Q: The target is an aminoglycoside nucleotidyltransferase from Actinomycetes, and its site mixes acidic side chains with aromatic rings. How can a minibinder cover the rings without leaving buried charges unpaired?

The target sequence is MHTHMSELEVMTILDRLEGAGVTPWIDGGWGVDALLGRQTRAHGDLDIVIEQHQETAARVVLAQEGFAEVPMWFSTAVHTVWHHDDGRALDLHVVVLDEEGGGVYGDEGVYPAEGFEGRGTIGGRKVRCISAPVQIEFHRGYEERPQDRHDVLLLCQAFDLDIPNEYRN

The starting binder is VSEEEEEEKELLLEFFRFLRYLRKEGKEKYRENGGGSSFSSSSSSNSSADDLVDSIDNPDFNLSGITPEQLFEVFLVYKERRVARQ

Modelled complex:
Amino acid sequence: MHTHMSELEVMTILDRLEGAGVTPWIDGGWGVDALLGRQTRAHGDLDIVIEQHQETAARVVLAQEGFAEVPMWFSTAVHTVWHHDDGRALDLHVVVLDEEGGGVYGDEGVYPAEGFEGRGTIGGRKVRCISAPVQIEFHRGYEERPQDRHDVLLLCQAFDLDIPNEYRN
Amino acid sequence: VSEEEEEEKELLLEFFRFLRYLRKEGKEKYRENGGGSSFSSSSSSNSSADDLVDSIDNPDFNLSGITPEQLFEVFLVYKERRVARQ
Repeated sequence: MHTHMSELEVMTILDRLEGAGVTPWIDGGWGVDALLGRQTRAHGDLDIVIEQHQETAARVVLAQEGFAEVPMWFSTAVHTVWHHDDGRALDLHVVVLDEEGGGVYGDEGVYPAEGFEGRGTIGGRKVRCISAPVQIEFHRGYEERPQDRHDVLLLCQAFDLDIPNEYRN
Repeated sequence: VSEEEEEEKELLLEFFRFLRYLRKEGKEKYRENGGGSSFSSSSSSNSSADDLVDSIDNPDFNLSGITPEQLFEVFLVYKERRVARQ
């Protein structure tokens, strides 16, 4: 199945979420483009991070907008995948903020606190997003796809950050 | 924060990056399999970490039913093999 999330579709779901009192951080590929202030490539899905106390409201919004949860072998209580019949796709990530500001992500790890300082724009709309240094750190150490290299190099250039060794060649 | 706690935080961050990689692979394989149901009979709970790492490239790759402890063992084997290839 071919999945997508266009700029307009992202702005629409973010408006619905905020109208319901849900304030996400944008992660993943759309999070990178938000930091850059423009869409630099097509995206197959949207990744959002929310605090656990907002999860019920977020799930209601997704269902109202026609998304249904699709079980994946990697799905957990804090990571669920949501698809619309028209090919729209969204991953919902749930964290609990600890005393240091880190986002405890079930049993899998902790988003660094500085990750939640990210700010950007999508279609001129101000959004919260995972910060550039944390995005780059999340791209390290594993096999890269062409879109991962694209994203990392643009972030390093825009934020004057060192390019990780594995991306220099 | 002690030096030991800092080293543990680094290892856990490495594990988190590994999980993000596995999920990207899982979503790509779901798409390649035609977007059908992703349910599967769980047999991964009886496999060794080495066998599970070997299966990452399989079109049917699935870690359903794996415990967090087993998943961490998979990570450690994967990390060890990756270092050996360098």

A: Its first helix lays hydrophobic and basic side chains across the site, supported by a loop and the third helix. All structures and outcomes here are computed, not measured. Each step mutates the reference, the best binder so far. Mutated residues are the binder's, and their partners are the target's.

Q: The first step is Phe16Leu/Arg17Val/Arg23Lys. Phe16 nestles among Tyr105, Val110, Tyr111 and Phe138, Arg17 pairs with Glu137, and Arg23 meets His79 and Glu108. What happens?

A: The predicted effect is positive, making this the reference. Leu16 and Lys23 keep their partners, while Val17 gives up the salt bridge but still touches Phe138 and Tyr142. A compact hydrophobe may suit those rings, though no mutation is isolated.

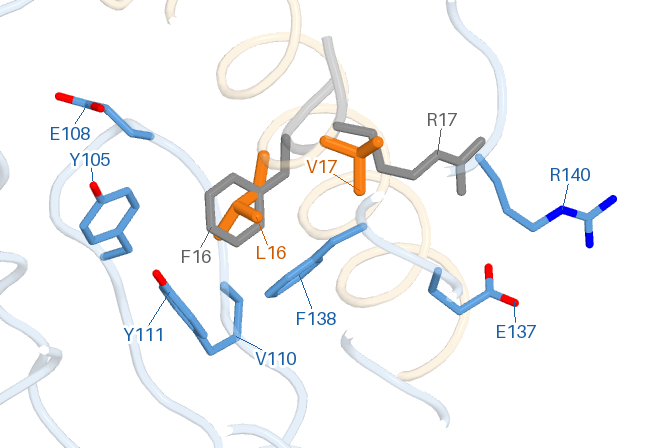
Phe16Leu and Arg17Val near Tyr111, Glu137 and Phe138, with old side chains gray, new ones orange and target residues blue. The close-ups each come from a single predicted structure, whose polar contacts are dashed; some don't hold up in repeat predictions, and the text doesn't count them.

Q: And Leu12Ala/Leu16Ile/Ser64Val? Both leucines touch Gly109 and Val110, and Ser64 grazes Trp73.

A: The variant is inferior by the score. Ala12 and Ile16 keep the same neighbors, and Val64 settles against Trp73, so the contacts offer no clear explanation.

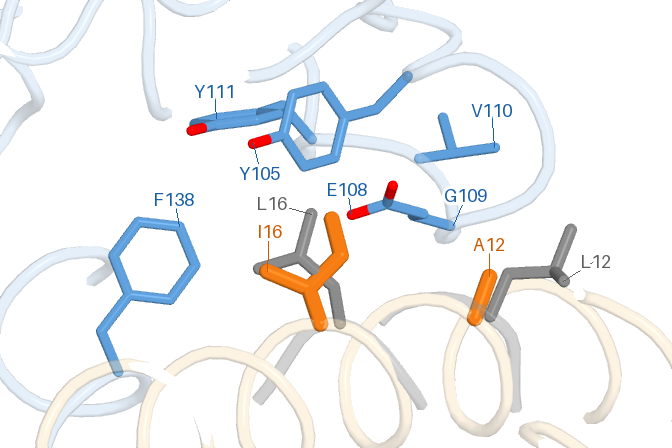
Leu16Ile and Leu12Ala beside Gly109, Val110 and Tyr111.

Q: What about Leu16Lys/Tyr30Arg? Leu16 occupies the aromatic pocket around Tyr111, and Tyr30 lies against Met1 and Met72.

A: This is predicted to be very harmful, with no reliable placement of the binder. Both mutations put charge against largely nonpolar surfaces, and burying it is probably costly.

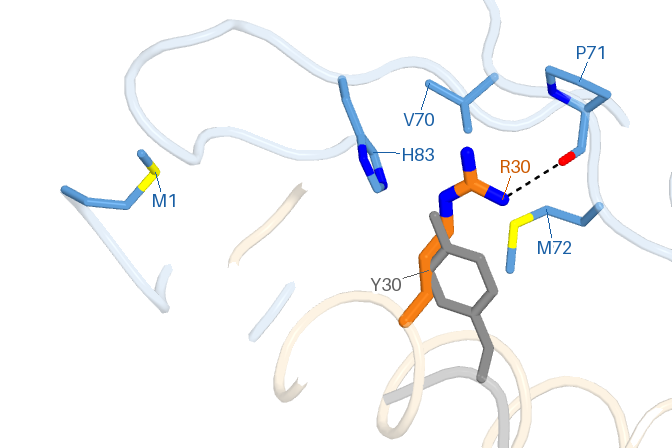
Tyr30Arg near Met1, Met72 and His83.

Q: How does Leu16Phe/Asn58Ala fare? Leu16 sits in that pocket, while Asn58 has no lasting partner.

A: The calculation favors it, and it becomes the reference. Phe16 also reaches Glu108, and the binder's Arg20 and Lys24 gain hydrogen bonds to Tyr111 and Tyr142. The ring plausibly fills the pocket better, although Ala58, still without a partner, could contribute indirectly.

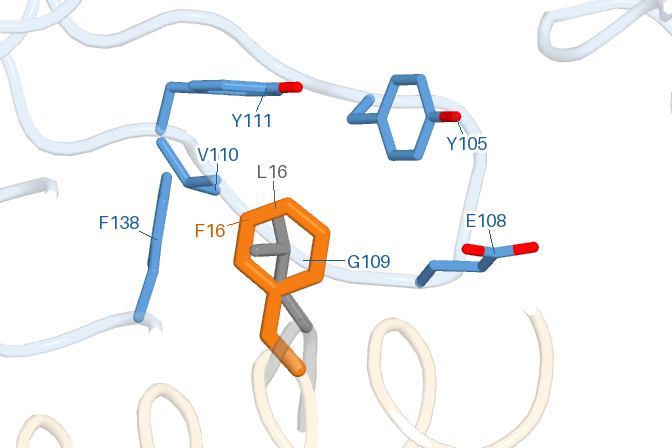
Leu16Phe among Tyr105, Tyr111 and Phe138.

Q: Consider Phe16Ile/Val17Met/Tyr78Phe. Phe16 fills the pocket, Val17 touches Phe138 and Tyr142, and Tyr78 meets Tyr142 and hydrogen-bonds to the Glu143 backbone.

A: The predicted effect is strongly negative, leaving no trustworthy binding arrangement. Losing the pocket's ring, lengthening residue 17 and removing a bonding hydroxyl could each contribute.

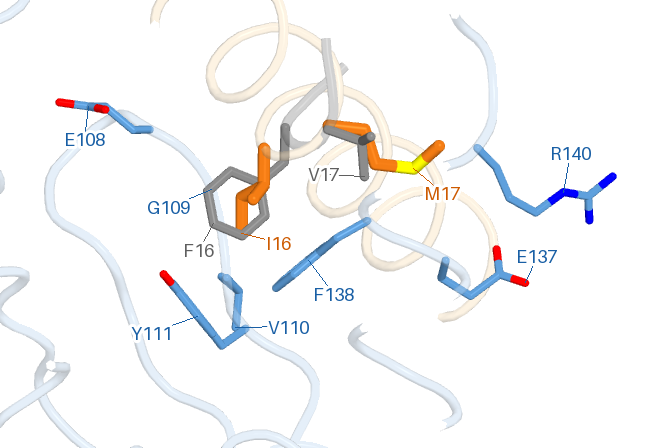
Phe16Ile and Val17Met near Tyr111, Glu137 and Phe138.

Q: What of Lys23Phe/Lys27Phe/Arg82Val? Lys23 pairs with Glu108, Lys27 with Asp45, Asp47 and Asp91, and Arg82 with Glu143.

A: These mutations are expected to reduce affinity sharply, and the binder's position becomes uncertain. Neutral replacements cannot form those salt bridges, so the target's carboxylates would presumably be covered without compensation.

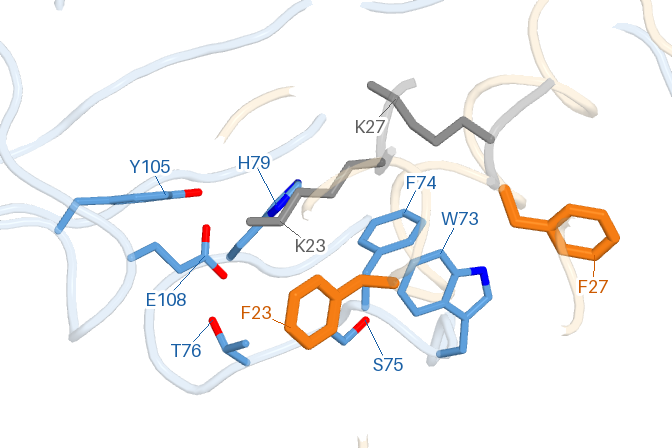
Lys27Phe and Lys23Phe overlaid on the reference pose, near Phe74, His79 and Glu108.

Q: And Phe16Met/Tyr21Arg, where Phe16 holds the pocket and Tyr21 rests against Tyr142?

A: The calculation strongly disfavors it. Met16 keeps most pocket contacts and Arg21 still touches Tyr142, but the binder's Arg20 loses its hydrogen bond to Tyr111. Flexible chains may fit these aromatic surfaces less snugly than rings.

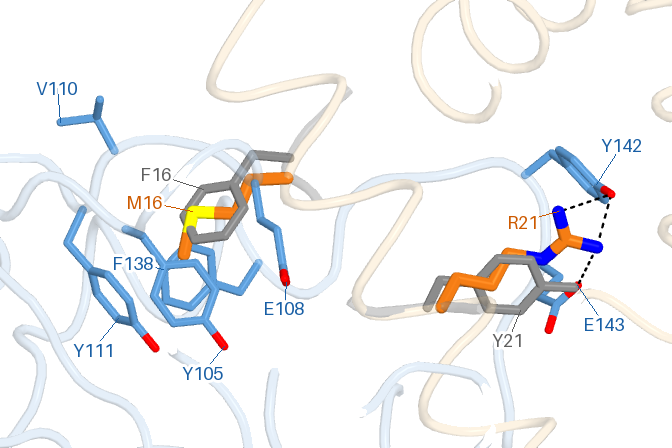
Phe16Met and Tyr21Arg with Tyr111, Phe138 and Tyr142.

Q: How about Leu19Lys/Tyr21Asp/Lys27Arg? Leu19 touches Glu108, Tyr21 meets Tyr142, and Lys27 engages the aspartate cluster.

A: This is predicted to be harmful. Lys19 bonds to the Glu108 backbone, and Asp21 pairs with Arg145 but approaches the like-charged Asp148. Arg27 gains His83 and loses Asp47. The new polar bonds may not repay the repulsion and the lost pairing.

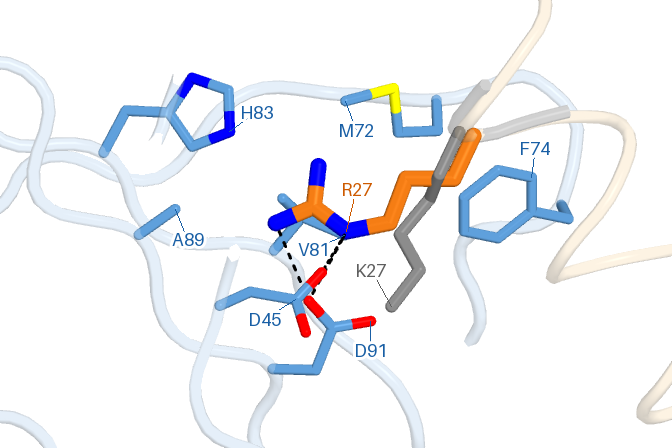
Lys27Arg near Asp45, His83 and Asp91.

Q: What does Leu22Ala/Lys23Leu do? Leu22 only brushes Trp73, while Lys23 contacts Phe74, His79 and Glu108.

A: The variant is far inferior by the score, and no dependable complex emerges. Leucine, like phenylalanine earlier, cannot reproduce the polar bonds of Lys23. That is the likelier cause, though neither replacement appears alone.

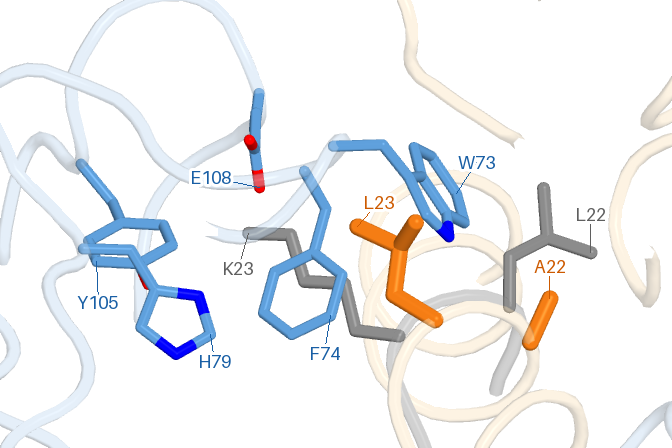
Lys23Leu and Leu22Ala overlaid on the reference pose, beside Trp73, His79 and Glu108.

Q: And Val17Trp/Leu19Tyr? Val17 sits against Phe138 and Tyr142, and Leu19 against Glu108.

A: The pair is expected to reduce affinity. Trp17 reaches Glu137 and Arg140 but leaves Tyr142, and Tyr19 adds Trp73. The binder's Phe16 loses Val110, suggesting that the extra bulk shifts the helix.

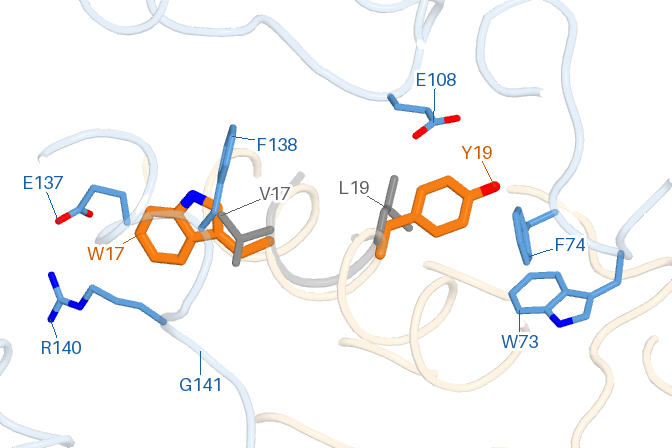
Val17Trp and Leu19Tyr near Trp73, Glu108 and Phe138.

Q: What about Glu25Met/Glu28Lys/Arg31Trp? Glu25 skims Arg145, Glu28 pairs with it, and Arg31 bonds to Met1, Thr3 and Asp45.

A: These are predicted to be harmless but no advance, so the reference stays. Met25 and Lys28 lack steady partners, while Trp31 spreads over Met1, Thr3, Met72 and His83. Its packing may offset the lost salt bridges.

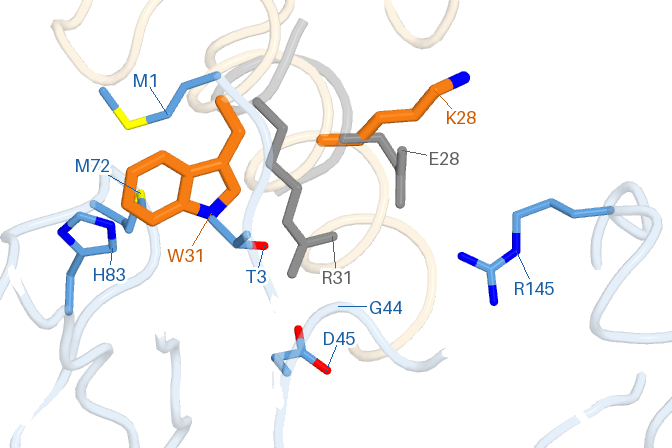
Arg31Trp and Glu28Lys with Met1, Asp45, Met72 and Arg145.

Q: How does Phe61Val/Leu63Tyr compare, given that both loop residues lean on Trp73?

A: Its predicted effect is negative. Tyr63 keeps that contact, but Val61 does not, and the first helix loses hydrogen bonds to Tyr111 and Tyr142. Covering Trp73 may help seat the whole binder.

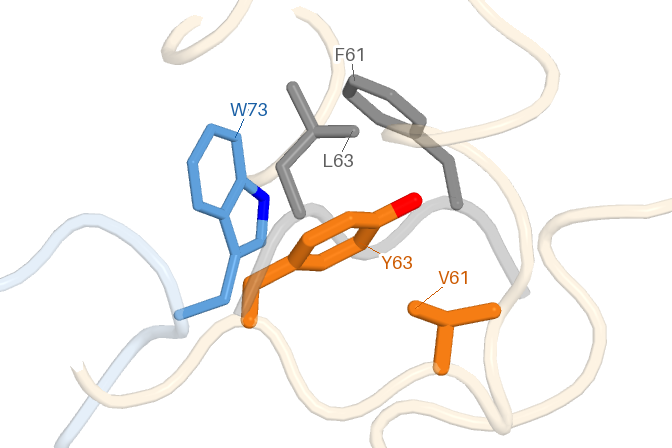
Leu63Tyr and Phe61Val around Trp73.

Q: Take Arg20Gln/Tyr30Arg/Asn62Asp. Arg20 bonds to the target's Asp27 and Tyr111, Tyr30 covers Val70, Met72 and His83, and Asn62 touches Trp73.

A: This is strongly disfavored by the calculation. Gln20 hydrogen-bonds to Glu108 instead, Arg30 retains only Met72, and Asp62 stays against Trp73. The missing salt bridge and reduced packing probably both matter.

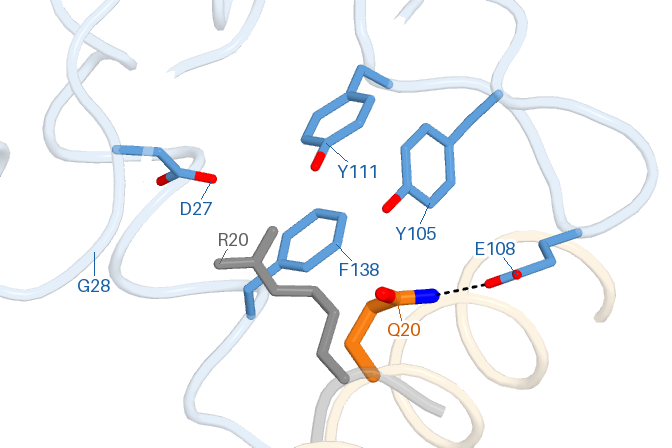
Arg20Gln near the target's Asp27, Glu108 and Tyr111.

Q: And Ser37Glu/Pro68Leu/Arg82Tyr? Ser37 and Pro68 have no stable partners, while Arg82 bonds to Glu143 and the backbone of Gly141 and Tyr142.

A: The combination is expected to enhance affinity and becomes the reference. Tyr82 loses those bonds but still lies against Gly141 and Tyr142, Leu68 reaches Asp107, and Glu37 finds no partner. Ring packing and the added leucine contact may outweigh the losses, but the credit cannot be divided.

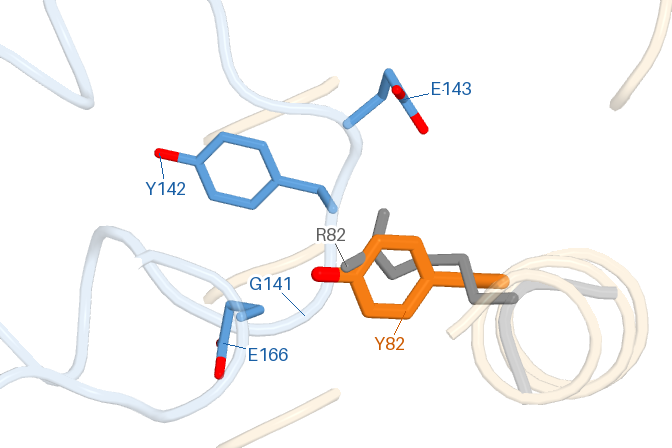
Arg82Tyr beside Gly141, Tyr142 and Glu143.

Q: What happens with Tyr21Phe/Phe61Ala, where Tyr21 meets Tyr142 and Phe61 meets Trp73?

A: The calculation disfavors it. Phe21 keeps its contact, but Ala61 loses Trp73, as does the binder's Asn62. This echoes the valine at 61 and suggests that a large side chain matters there, although the missing hydroxyl at 21 may also count.

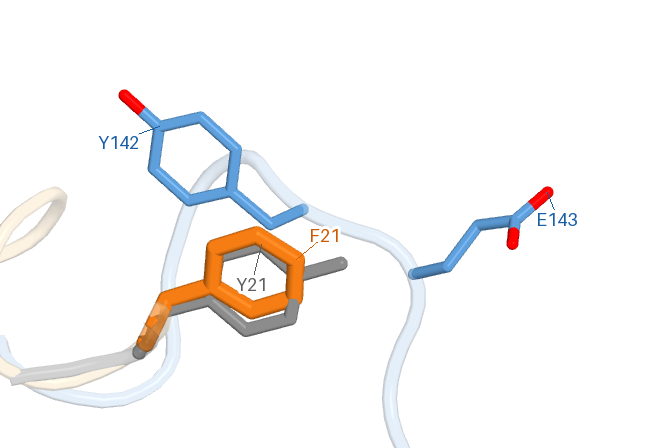
Tyr21Phe next to Tyr142 and Glu143.

Q: And Leu12Arg/Asn62Val? Leu12 now has no regular partner, and Asn62 touches Trp73.

A: The predicted effect is neutral, so the reference stands. Arg12 stays uninvolved and Val62 keeps Trp73, so both positions seem fairly tolerant.

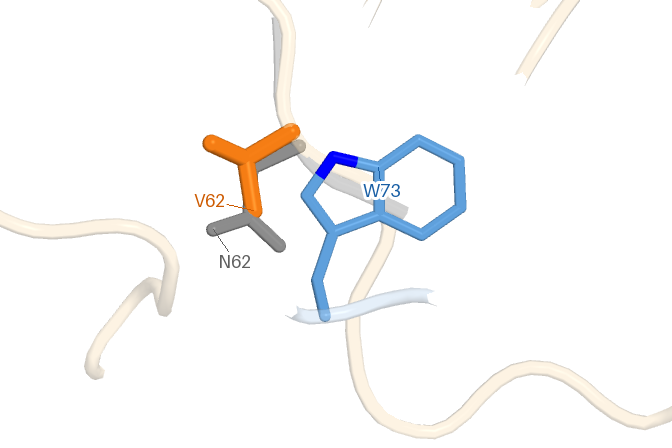
Asn62Val beside Trp73.

Q: Which design is best overall?

A: The one from the Ser37Glu/Pro68Leu/Arg82Tyr step, which also carries Arg17Val, Arg23Lys and Asn58Ala, with Phe16 restored. It is far superior to the start by the score, and its interface is confidently predicted.

Its sequence is VSEEEEEEKELLLEFFVFLRYLKKEGKEKYRENGGGESFSSSSSSNSSADDLVDSIDAPDFNLSGITLEQLFEVFLVYKERYVARQ

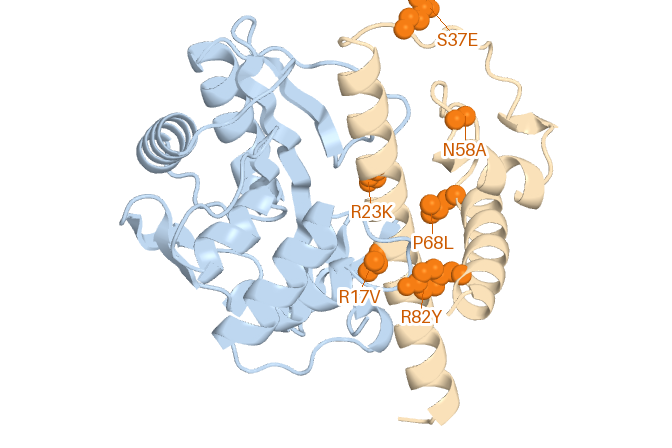
The whole final complex, with the target pale blue, the binder pale orange and side chains that differ from the start as orange spheres.

Q: What does this target want from a binder?

A: The predictions favor phenylalanine at binder position 16, among the target's Tyr105, Tyr111 and Phe138, with a compact valine at 17. They favor positive charges facing the target's acids: Arg20 at Asp27, Lys23 at Glu108, Lys24 at Asp148, and Lys27 at Asp45, Asp47 and Asp91. Binder rings cover the flanks, with Tyr21, Tyr78 and Tyr82 around Tyr142, Tyr30 on Met72, and Phe61 on Trp73.

They disfavor variants that neutralize 20, 23 or 27, put charge at 16, 21 or 30, enlarge 17 or shrink 61. Because mutations come in groups, these preferences remain inferences.